Target, a glycosyltransferase 2-like domain-containing protein from Flavobacterium: MLAIIIPYYKLTFFEATLQSLAAQTCQDFKVYIGDDASPENPAMLLEKYKGKFDFVYHRFATNLGGTSLTKQWERCITLSGNEEWLMILGDDDVLGRM

Starting antibody Fv: VH: QVQLVESGGGLVKPGGSLRLSCVSSGFTFSIFAMSWVRQAPGGGLEWVANIELDDNYKYYVDSVKGRFTSSRDNTKNSLFLQLNSLRAEDTGIYYCTRDGYGFDNWGQGTLVTVSS VL: DVVLTQSPLSLPVILGQPASISCRSSQSFLSSIDSGSLNWFQQRPGQSPRRLIYKLSDRASGVPERFSGSGSGTDFTLEISRVEAEDVGIYYCMQTLNAPYTFGQGTKVEIK

Computed backbone of the complex, before any changes:
């Protein structure tokens, strides 16, 4: 089981990221979306992908990524469960066919 | 197992100061945001302060801004809250909490009483 | 600030019967994703609060199946399917939709 950690801040390219996850024919993964206190709430976009793949979403109270992207990644990792593997996928990255 | 243990509460006169401590164990402290939540006499809960993974990113409710300072020492798995210029309305039980999808673990609390 | 209003504030219950606690928000949770920002805490007499339900409906570790959370928009509910004596205490809803995180005023559950 793979945990895919998405540190989220910007909507601009995020739908392409979500589309690439939904397009996977093997979905042995769970997605964890950590919102870096973005002024751009992704909830309506994420609603469109409910049921397309397994994901959870959490909005943090304060922005970290503006000065420490690594710390934003670290706290997003704490959202994941007991998956054997994890990877970071940016909110502007796409996942190729697996 | 996750443990959070608060200390440093006590009786103090208005205008006085206290320093609260929270020692943690059973998790990687340095990658979790931490909070202080207080409970007034009569039961109400209020999120008072938040500190992200280091001392650079902090939140305080308006009623304590400029009077309370949160800090952490990741090498000692410790969270601190400096309470200055205390007022009667600051009386309550102060809980150290770990932030995961909200306050996922709580200490036993430490009592702060501000009275003349 | 998001204001959470619980009802009832006092809830006498009968052992073995269902019980229900309402939490109403001053701001709408516009999507099902936003609704995952609603949580429930239990405080037994003489104890600190503990997390009961998070992400709207997920039970925290060690929480029995008789507890369930649901809701959307402005209206959220904690249900206890069959009340047990250990369920006595105060229940709080709490939101992480917007900072500052805020709590409802609490619902005191007592055996009648």
């Amino acid at each position: 089981m793979l945990a895919i950690i998405i540190p989220y801040y910007k909507l601009t390219f995020f739908e392409a990221t979500l589309q690439s996850l939904a397009a996977q024919t093997c979905q042995d993964f769970k997605v964890y979306i950590g919102d870096d206190a973005s002024p751009e709430n992704p909830a309506m976009l994420l609603e469109k992908y409910k049921g397309k793949f397994d994901f959870v979403y959490h909005r943090f109270a304060t922005n970290l990524g503006g000065t420490s992207l690594t710390k934003q990644w670290e706290r997003c990792i704490t959202l994941s469960g007991n998956e054997e593997w994890l990877m970071i996928l940016g909110d502007d990255d796409v996942l190729g066919r697996m | 197992q996750v443990q959070l243990v608060e200390s440093g509460g006590g009786l103090v006169k208005p205008g006085g100061s206290l320093r609260l401590s929270c020692v943690s164990s059973g998790f990687t402290f340095s990658i979790f945001a931490m909070s202080w939540v207080r409970q007034a006499p009569g039961g109400g809960l209020e999120w008072v302060a938040n500190i992200e993974l280091d001392d650079n990113y902090k939140y305080y409710v308006d009623s304590v801004k400029g009077r309370f300072t949160s800090s952490r020492d990741n090498t000692k798995n410790s969270l601190f809250l400096q309470l200055n210029s205390l007022r009667a309305e600051d009386t309550g039980i102060y809980y150290c909490t770990r932030d995961g999808y909200g306050f996922d673990n709580w200490g036993q609390g430490t009592l702060v009483t501000v009275s003349s | 600030d998001v204001v959470l209003t619980q009802s009832p504030l006092s809830l006498p219950v009968i052992l073995g019967q269902p019980a229900s606690i309402s939490c109403r928000s001053s701001q709408s949770f516009l999507s099902s994703i936003d609704s995952g920002s609603l949580n429930w805490f239990q405080q037994r007499p003489g104890q600190s609060p503990r997390r009961l339900i998070y992400k709207l409906s997920d039970r925290a570790s060690g929480v029995p199946e008789r507890f369930s959370g649901s809701g959307s928009g402005t209206d959220f509910t904690l249900e206890i399917s069959r009340v047990e004596a250990e369920d006595v205490g105060i229940y709080y809803c709490m939101q992480t939709l917007n900072a500052p995180y805020t709590f409802g005023q609490g619902t005191k559950v007592e055996i009648k």

The site spans helical residues around A43–E47 and K71–L79, the F55–R59 strand and the loop after it. The heavy chain (HC) meets the K71–L79 helix, the light chain (LC) meets the A43–E47 helix, and both reach the strand and loop. Antibody residues carry HC or LC and are numbered sequentially along each chain; unprefixed residues are the target's.

All structures and changes in binding here are predictions, not measurements. Each variant is built on and compared with the baseline, the best design so far.

## Variant 1

HC N56D/G100H comes out ahead of the starting design in the prediction and becomes the baseline. HC G100, in CDR-H3, has no lasting target contact, whereas histidine rests against T78 and hydrogen-bonds to its backbone. HC 56 makes no stable contact either way, so the histidine is the likelier contributor, though it is not tested alone.

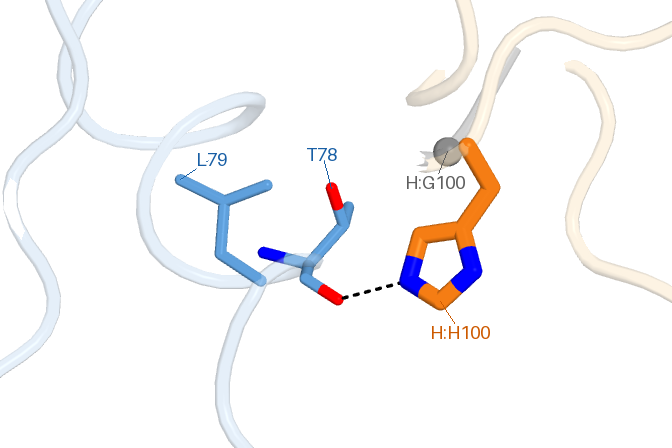
HC G100H beside T78 and L79, with the old side chain in gray, the new one in orange and target residues in blue. The close-ups each come from a single predicted structure, whose polar contacts are dashed; the discussion ignores those that don't recur across predictions.

## Variant 2

With HC Y59N/Y101K, predicted affinity falls. Lysine at HC 101 keeps the contact and backbone hydrogen bond with L79 but loses the tyrosine's contact with H58. HC 59, in CDR-H2, trades packing against T62 for a hydrogen bond to it. Losing either aromatic ring could account for the drop.

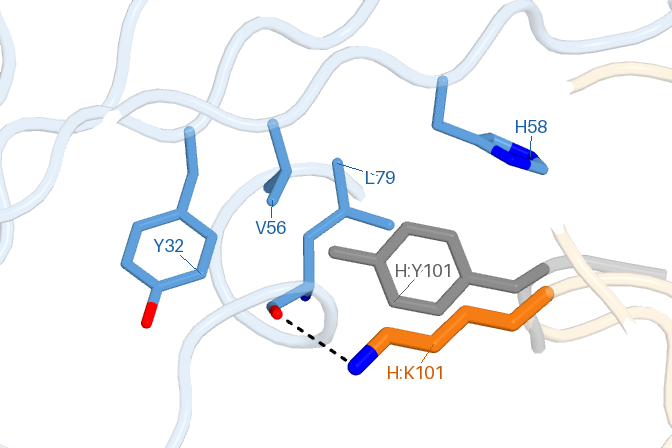
HC Y101K with Y32, V56, H58 and L79.

## Variant 3

HC E52D/LC S31R is predicted to bind more weakly. The shorter acid keeps its links to T62, L64 and R75, and the CDR-L1 arginine extends from A43 to M44 and E47. However, LC D34 loses its hydrogen bond to N41 and LC I33 leaves K50, so a disturbed CDR-L1 may outweigh the added contact.

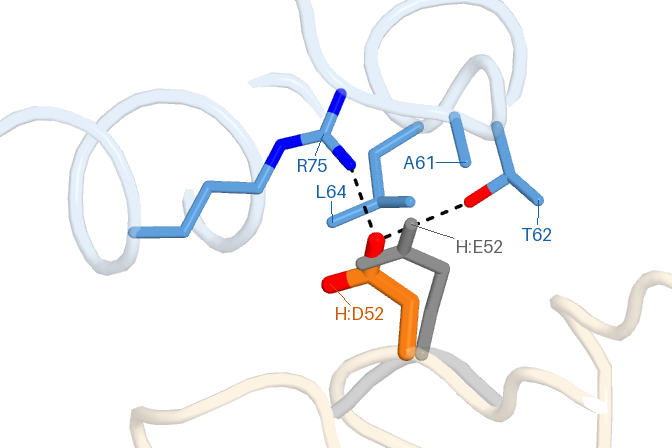
HC E52D with A61, T62, L64 and R75.

## Variant 4

HC H100Y lowers predicted affinity. Tyrosine only grazes T78, L79 and S80, giving up the histidine's packing and backbone hydrogen bond at T78. The smaller ring seems better shaped to place a polar atom at this end of the helix.

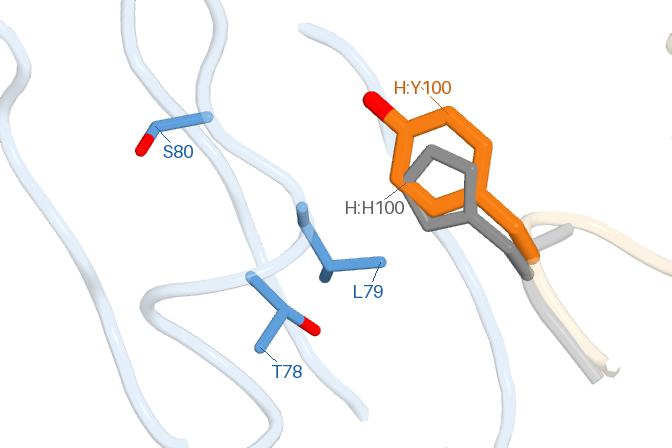
HC H100Y with T78, L79 and S80.

## Variant 5

LC S32R comes out behind in the prediction. Its backbone still bonds to E47, but the serine's side-chain hydrogen bonds to E47 and K50 are gone. Arginine lies against E47 without forming a salt bridge, apparently a poor substitute for a hydroxyl that can both donate and accept.

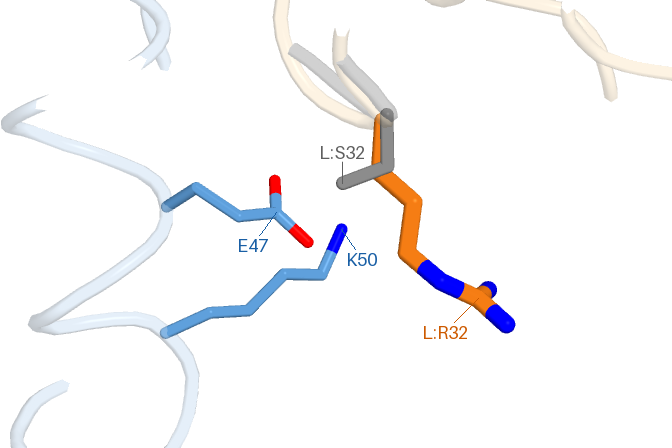
LC S32R with E47 and K50.

## Variant 6

Predicted affinity decreases with HC H100Y/LC S31G. Tyrosine again loses the hold on T78, and glycine gives up the serine's contact with A43. Neighbors gain contacts, including a backbone hydrogen bond from LC I33 to E47, without compensating. Since HC H100Y is unfavorable alone, the glycine's share is unclear.

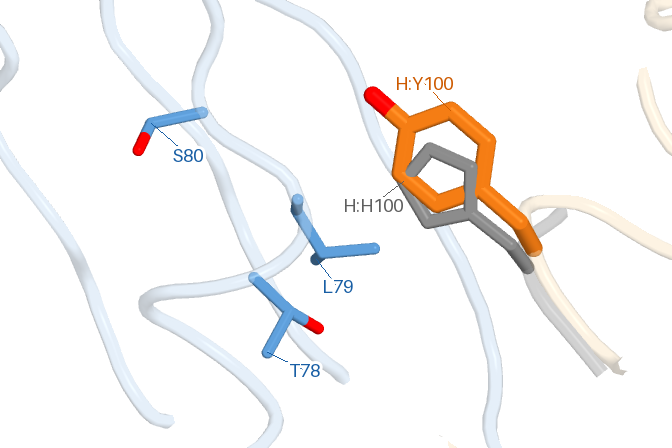
HC H100Y with T78, L79 and S80.

## Variant 7

For HC L53Y/D99H, predicted affinity is far lower. The baseline's HC L53 lies against K71 and R75, while HC D99 only brushes H58. The variant cannot be placed reliably on the target, so contacts cannot explain the result or single out either replacement.

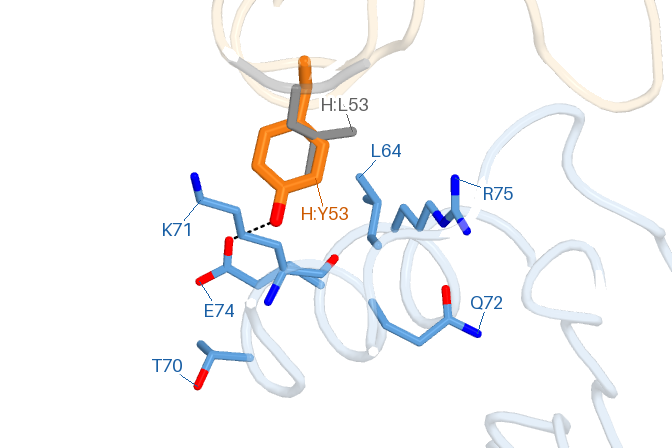
HC L53Y with L64, T70, K71, Q72, E74 and R75.

## Variant 8

HC D99W/Y101W is predicted to bind more weakly. Both tryptophans contact H58 and L79, and HC W101 also reaches V56 and Y57 while keeping the backbone bond to L79. The light chain meanwhile loses contacts, including LC D34 with N41 and LC Y101 with A61. Extra bulk in CDR-H3 may unsettle the neighboring loops.

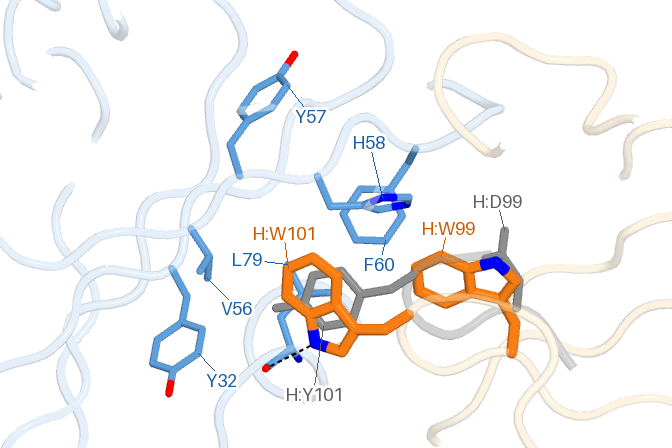
HC Y101W and HC D99W with Y32, V56, Y57, H58, F60 and L79.

## Variant 9

HC N50F/G102R comes out behind in the prediction. Both original residues sit at the fringe of the interface. Phenylalanine gains contact with T62, but arginine finds no lasting partner. HC H100 now bonds to the side chain of T78 instead of its backbone, and HC Y101 loses its bond to L79, suggesting that CDR-H3 is displaced.

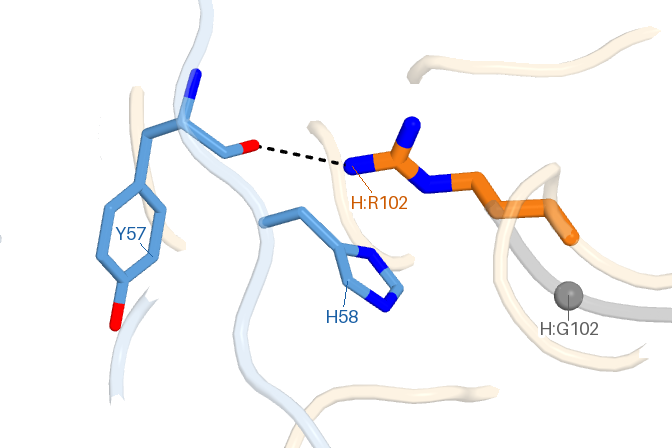
HC G102R with Y57 and H58.

## Variant 10

HC N50G/D54Y leaves predicted affinity about the same, so the baseline stays. HC 54 exchanges its salt bridge with K71 for a hydrogen bond to E74, and glycine removes only glancing contacts. HC D56 takes over the pairing with K71, which may cushion the loss.

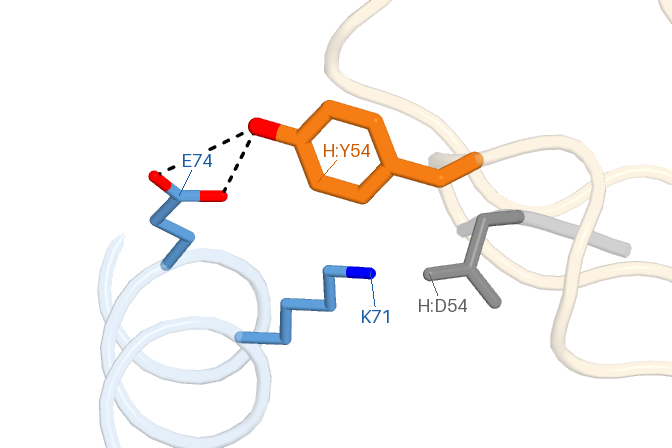
HC D54Y with K71 and E74.

## Variant 11

Predicted affinity is essentially unchanged with HC Y57E/LC K55I, and neither replacement is kept. Glutamate reproduces the tyrosine's contacts with L64 and T67, including the hydrogen bond to T67, so a ring appears dispensable here. LC 55, in CDR-L2, only skims V56 either way.

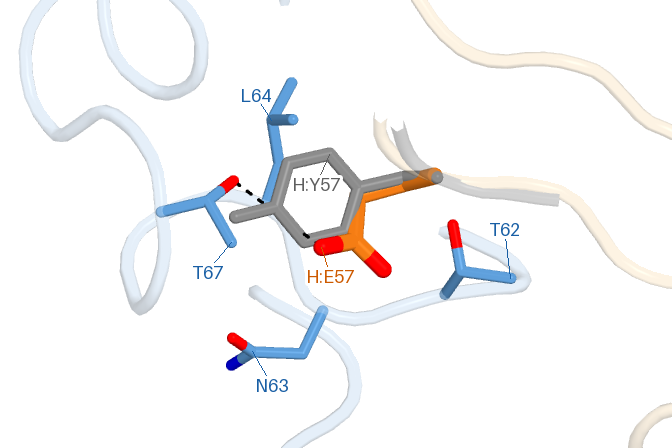
HC Y57E with T62, N63, L64 and T67.

## Variant 12

LC S37L is predicted to bind much more tightly and becomes the baseline. Serine has no persistent contact, whereas leucine lies along Y57, H58 and R59, plausibly filling a gap with nonpolar surface. The rest of CDR-L1 also engages further: LC L30 meets N41, and LC S31 touches E47 and hydrogen-bonds to the A43 backbone.

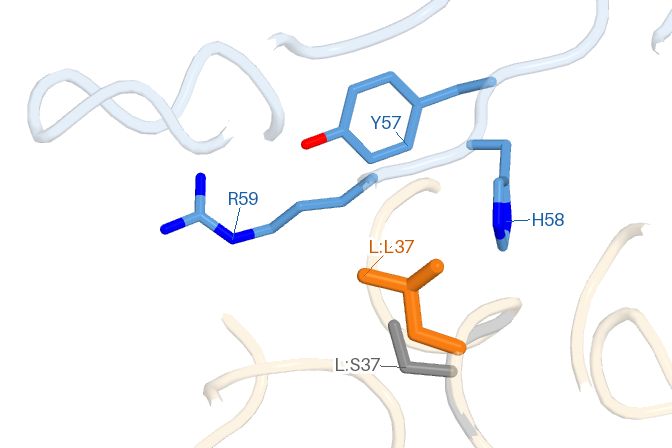
LC S37L with Y57, H58 and R59.

## Variant 13

Predicted affinity falls with HC Y57E/LC I33L. Glutamate again preserves the contacts at HC 57. Leucine stays against A43, L46, F55 and Y57 but loses E47, and LC L30, LC S31 and LC D34 each lose a contact. This points toward the CDR-L1 replacement.

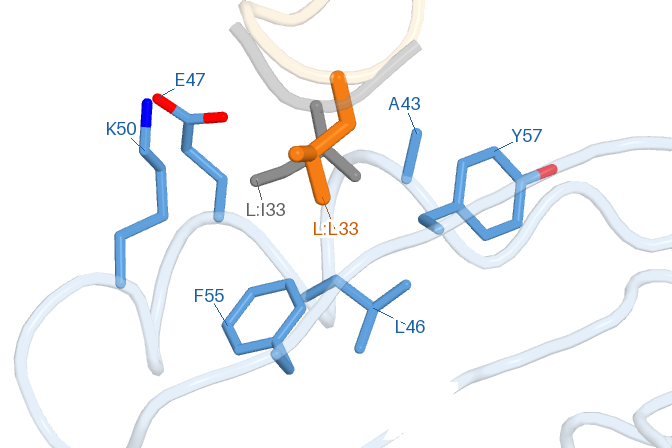
LC I33L with A43, L46, E47, K50, F55 and Y57.

## Variant 14

HC Y57S/LC S32N has lower predicted affinity. Serine at HC 57 bonds to the N63 backbone but no longer reaches L64 or T67. Asparagine at LC 32 keeps only a faint touch on E47 and K50, losing the hydrogen bonds to both. Either loss could matter.

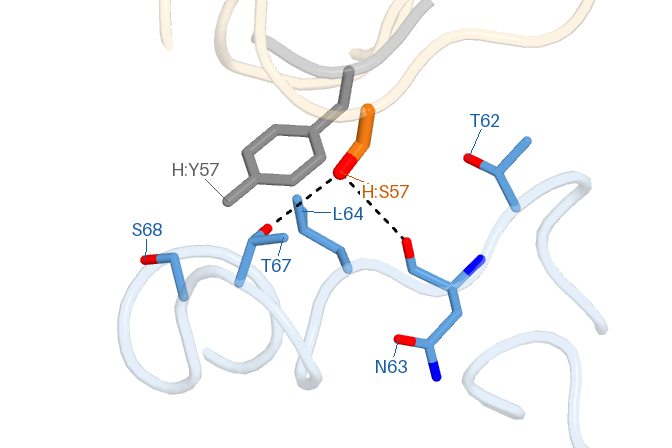
HC Y57S with T62, N63, L64, T67 and S68.

## Variant 15

With HC L53R/LC T96Q, predicted affinity rises, and both replacements enter the baseline. Leucine simply rests on K71 and E74, while arginine forms a salt bridge with E74 and a hydrogen bond to its backbone. LC 96, in CDR-L3, remains marginal to H58 and R59. The charge pair probably drives the gain, though it is not isolated, and HC E52 loses its bond to T62.

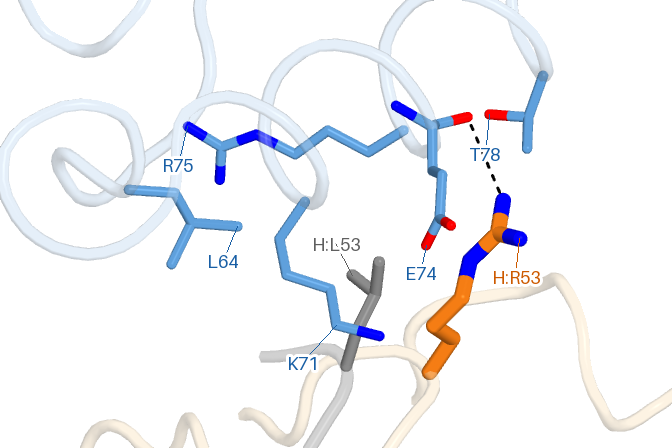
HC L53R with L64, K71, E74, R75 and T78.

## Variant 16

LC I33L alone comes out behind in the prediction. Leucine touches the same residues as isoleucine, but LC L37 loses contact with Y57. Isoleucine's branching close to the backbone may suit both this largely hydrophobic patch and the shape of the loop.

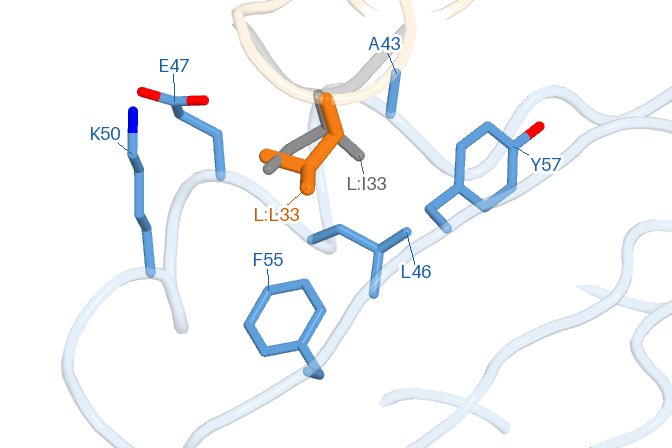
LC I33L with A43, L46, E47, K50, F55 and Y57.

## Variant 17

LC L30F makes no clear difference to predicted affinity and is not kept. Phenylalanine retains the contact with N41 and adds M44, but the extra surface brings no evident benefit.

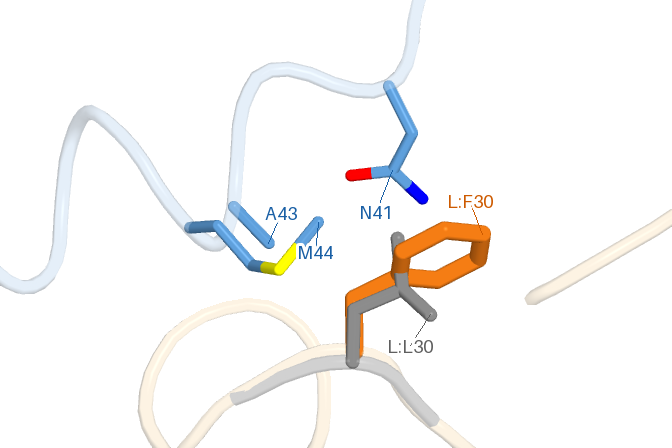
LC L30F with N41, A43 and M44.

## Final design

The best design carries HC L53R/N56D/G100H and LC S37L/T96Q: VH: QVQLVESGGGLVKPGGSLRLSCVSSGFTFSIFAMSWVRQAPGGGLEWVANIERDDDYKYYVDSVKGRFTSSRDNTKNSLFLQLNSLRAEDTGIYYCTRDHYGFDNWGQGTLVTVSS VL: DVVLTQSPLSLPVILGQPASISCRSSQSFLSSIDSGLLNWFQQRPGQSPRRLIYKLSDRASGVPERFSGSGSGTDFTLEISRVEAEDVGIYYCMQQLNAPYTFGQGTKVEIK

Its modelled interface is confident, and it is predicted to bind much more tightly than the starting Fv.

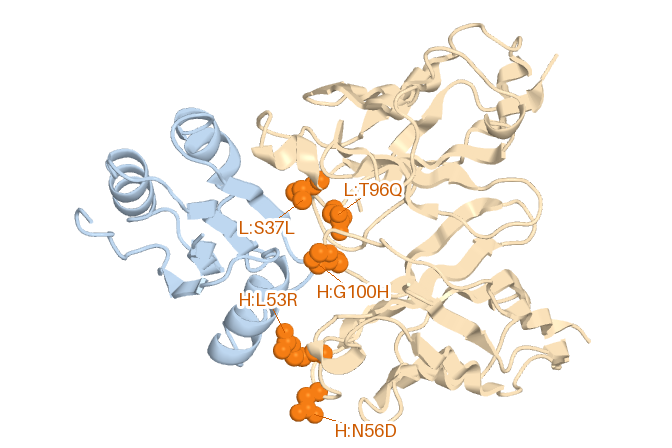
The final complex, with the target in pale blue, the binder in pale orange and side chains that differ from the start as orange spheres.

## What the target wants

In CDR-L1, the predictions favor leucine at LC 37 against Y57–R59, the source of the largest gain. They also favor isoleucine at LC 33 in the A43/L46/F55/Y57 patch, and serine at LC 32 bonding to E47 and K50.

On the heavy chain, they favor histidine at HC 100 for the T78 backbone and, less certainly, tyrosine at HC 101 across H58 and L79. The best design matches the helix's charges in CDR-H2, with arginine at HC 53 for E74 and acids at HC 52 and HC 54 for R75 and K71. HC 57 appears to need enough length to reach L64 and T67, while LC 30 accepts leucine or phenylalanine.

The predictions argue against enlarging CDR-H3 residues beyond these choices, replacing LC S32 with a longer side chain, or swapping LC I33 for leucine. Added contact tends not to pay when existing hydrogen bonds are lost with it.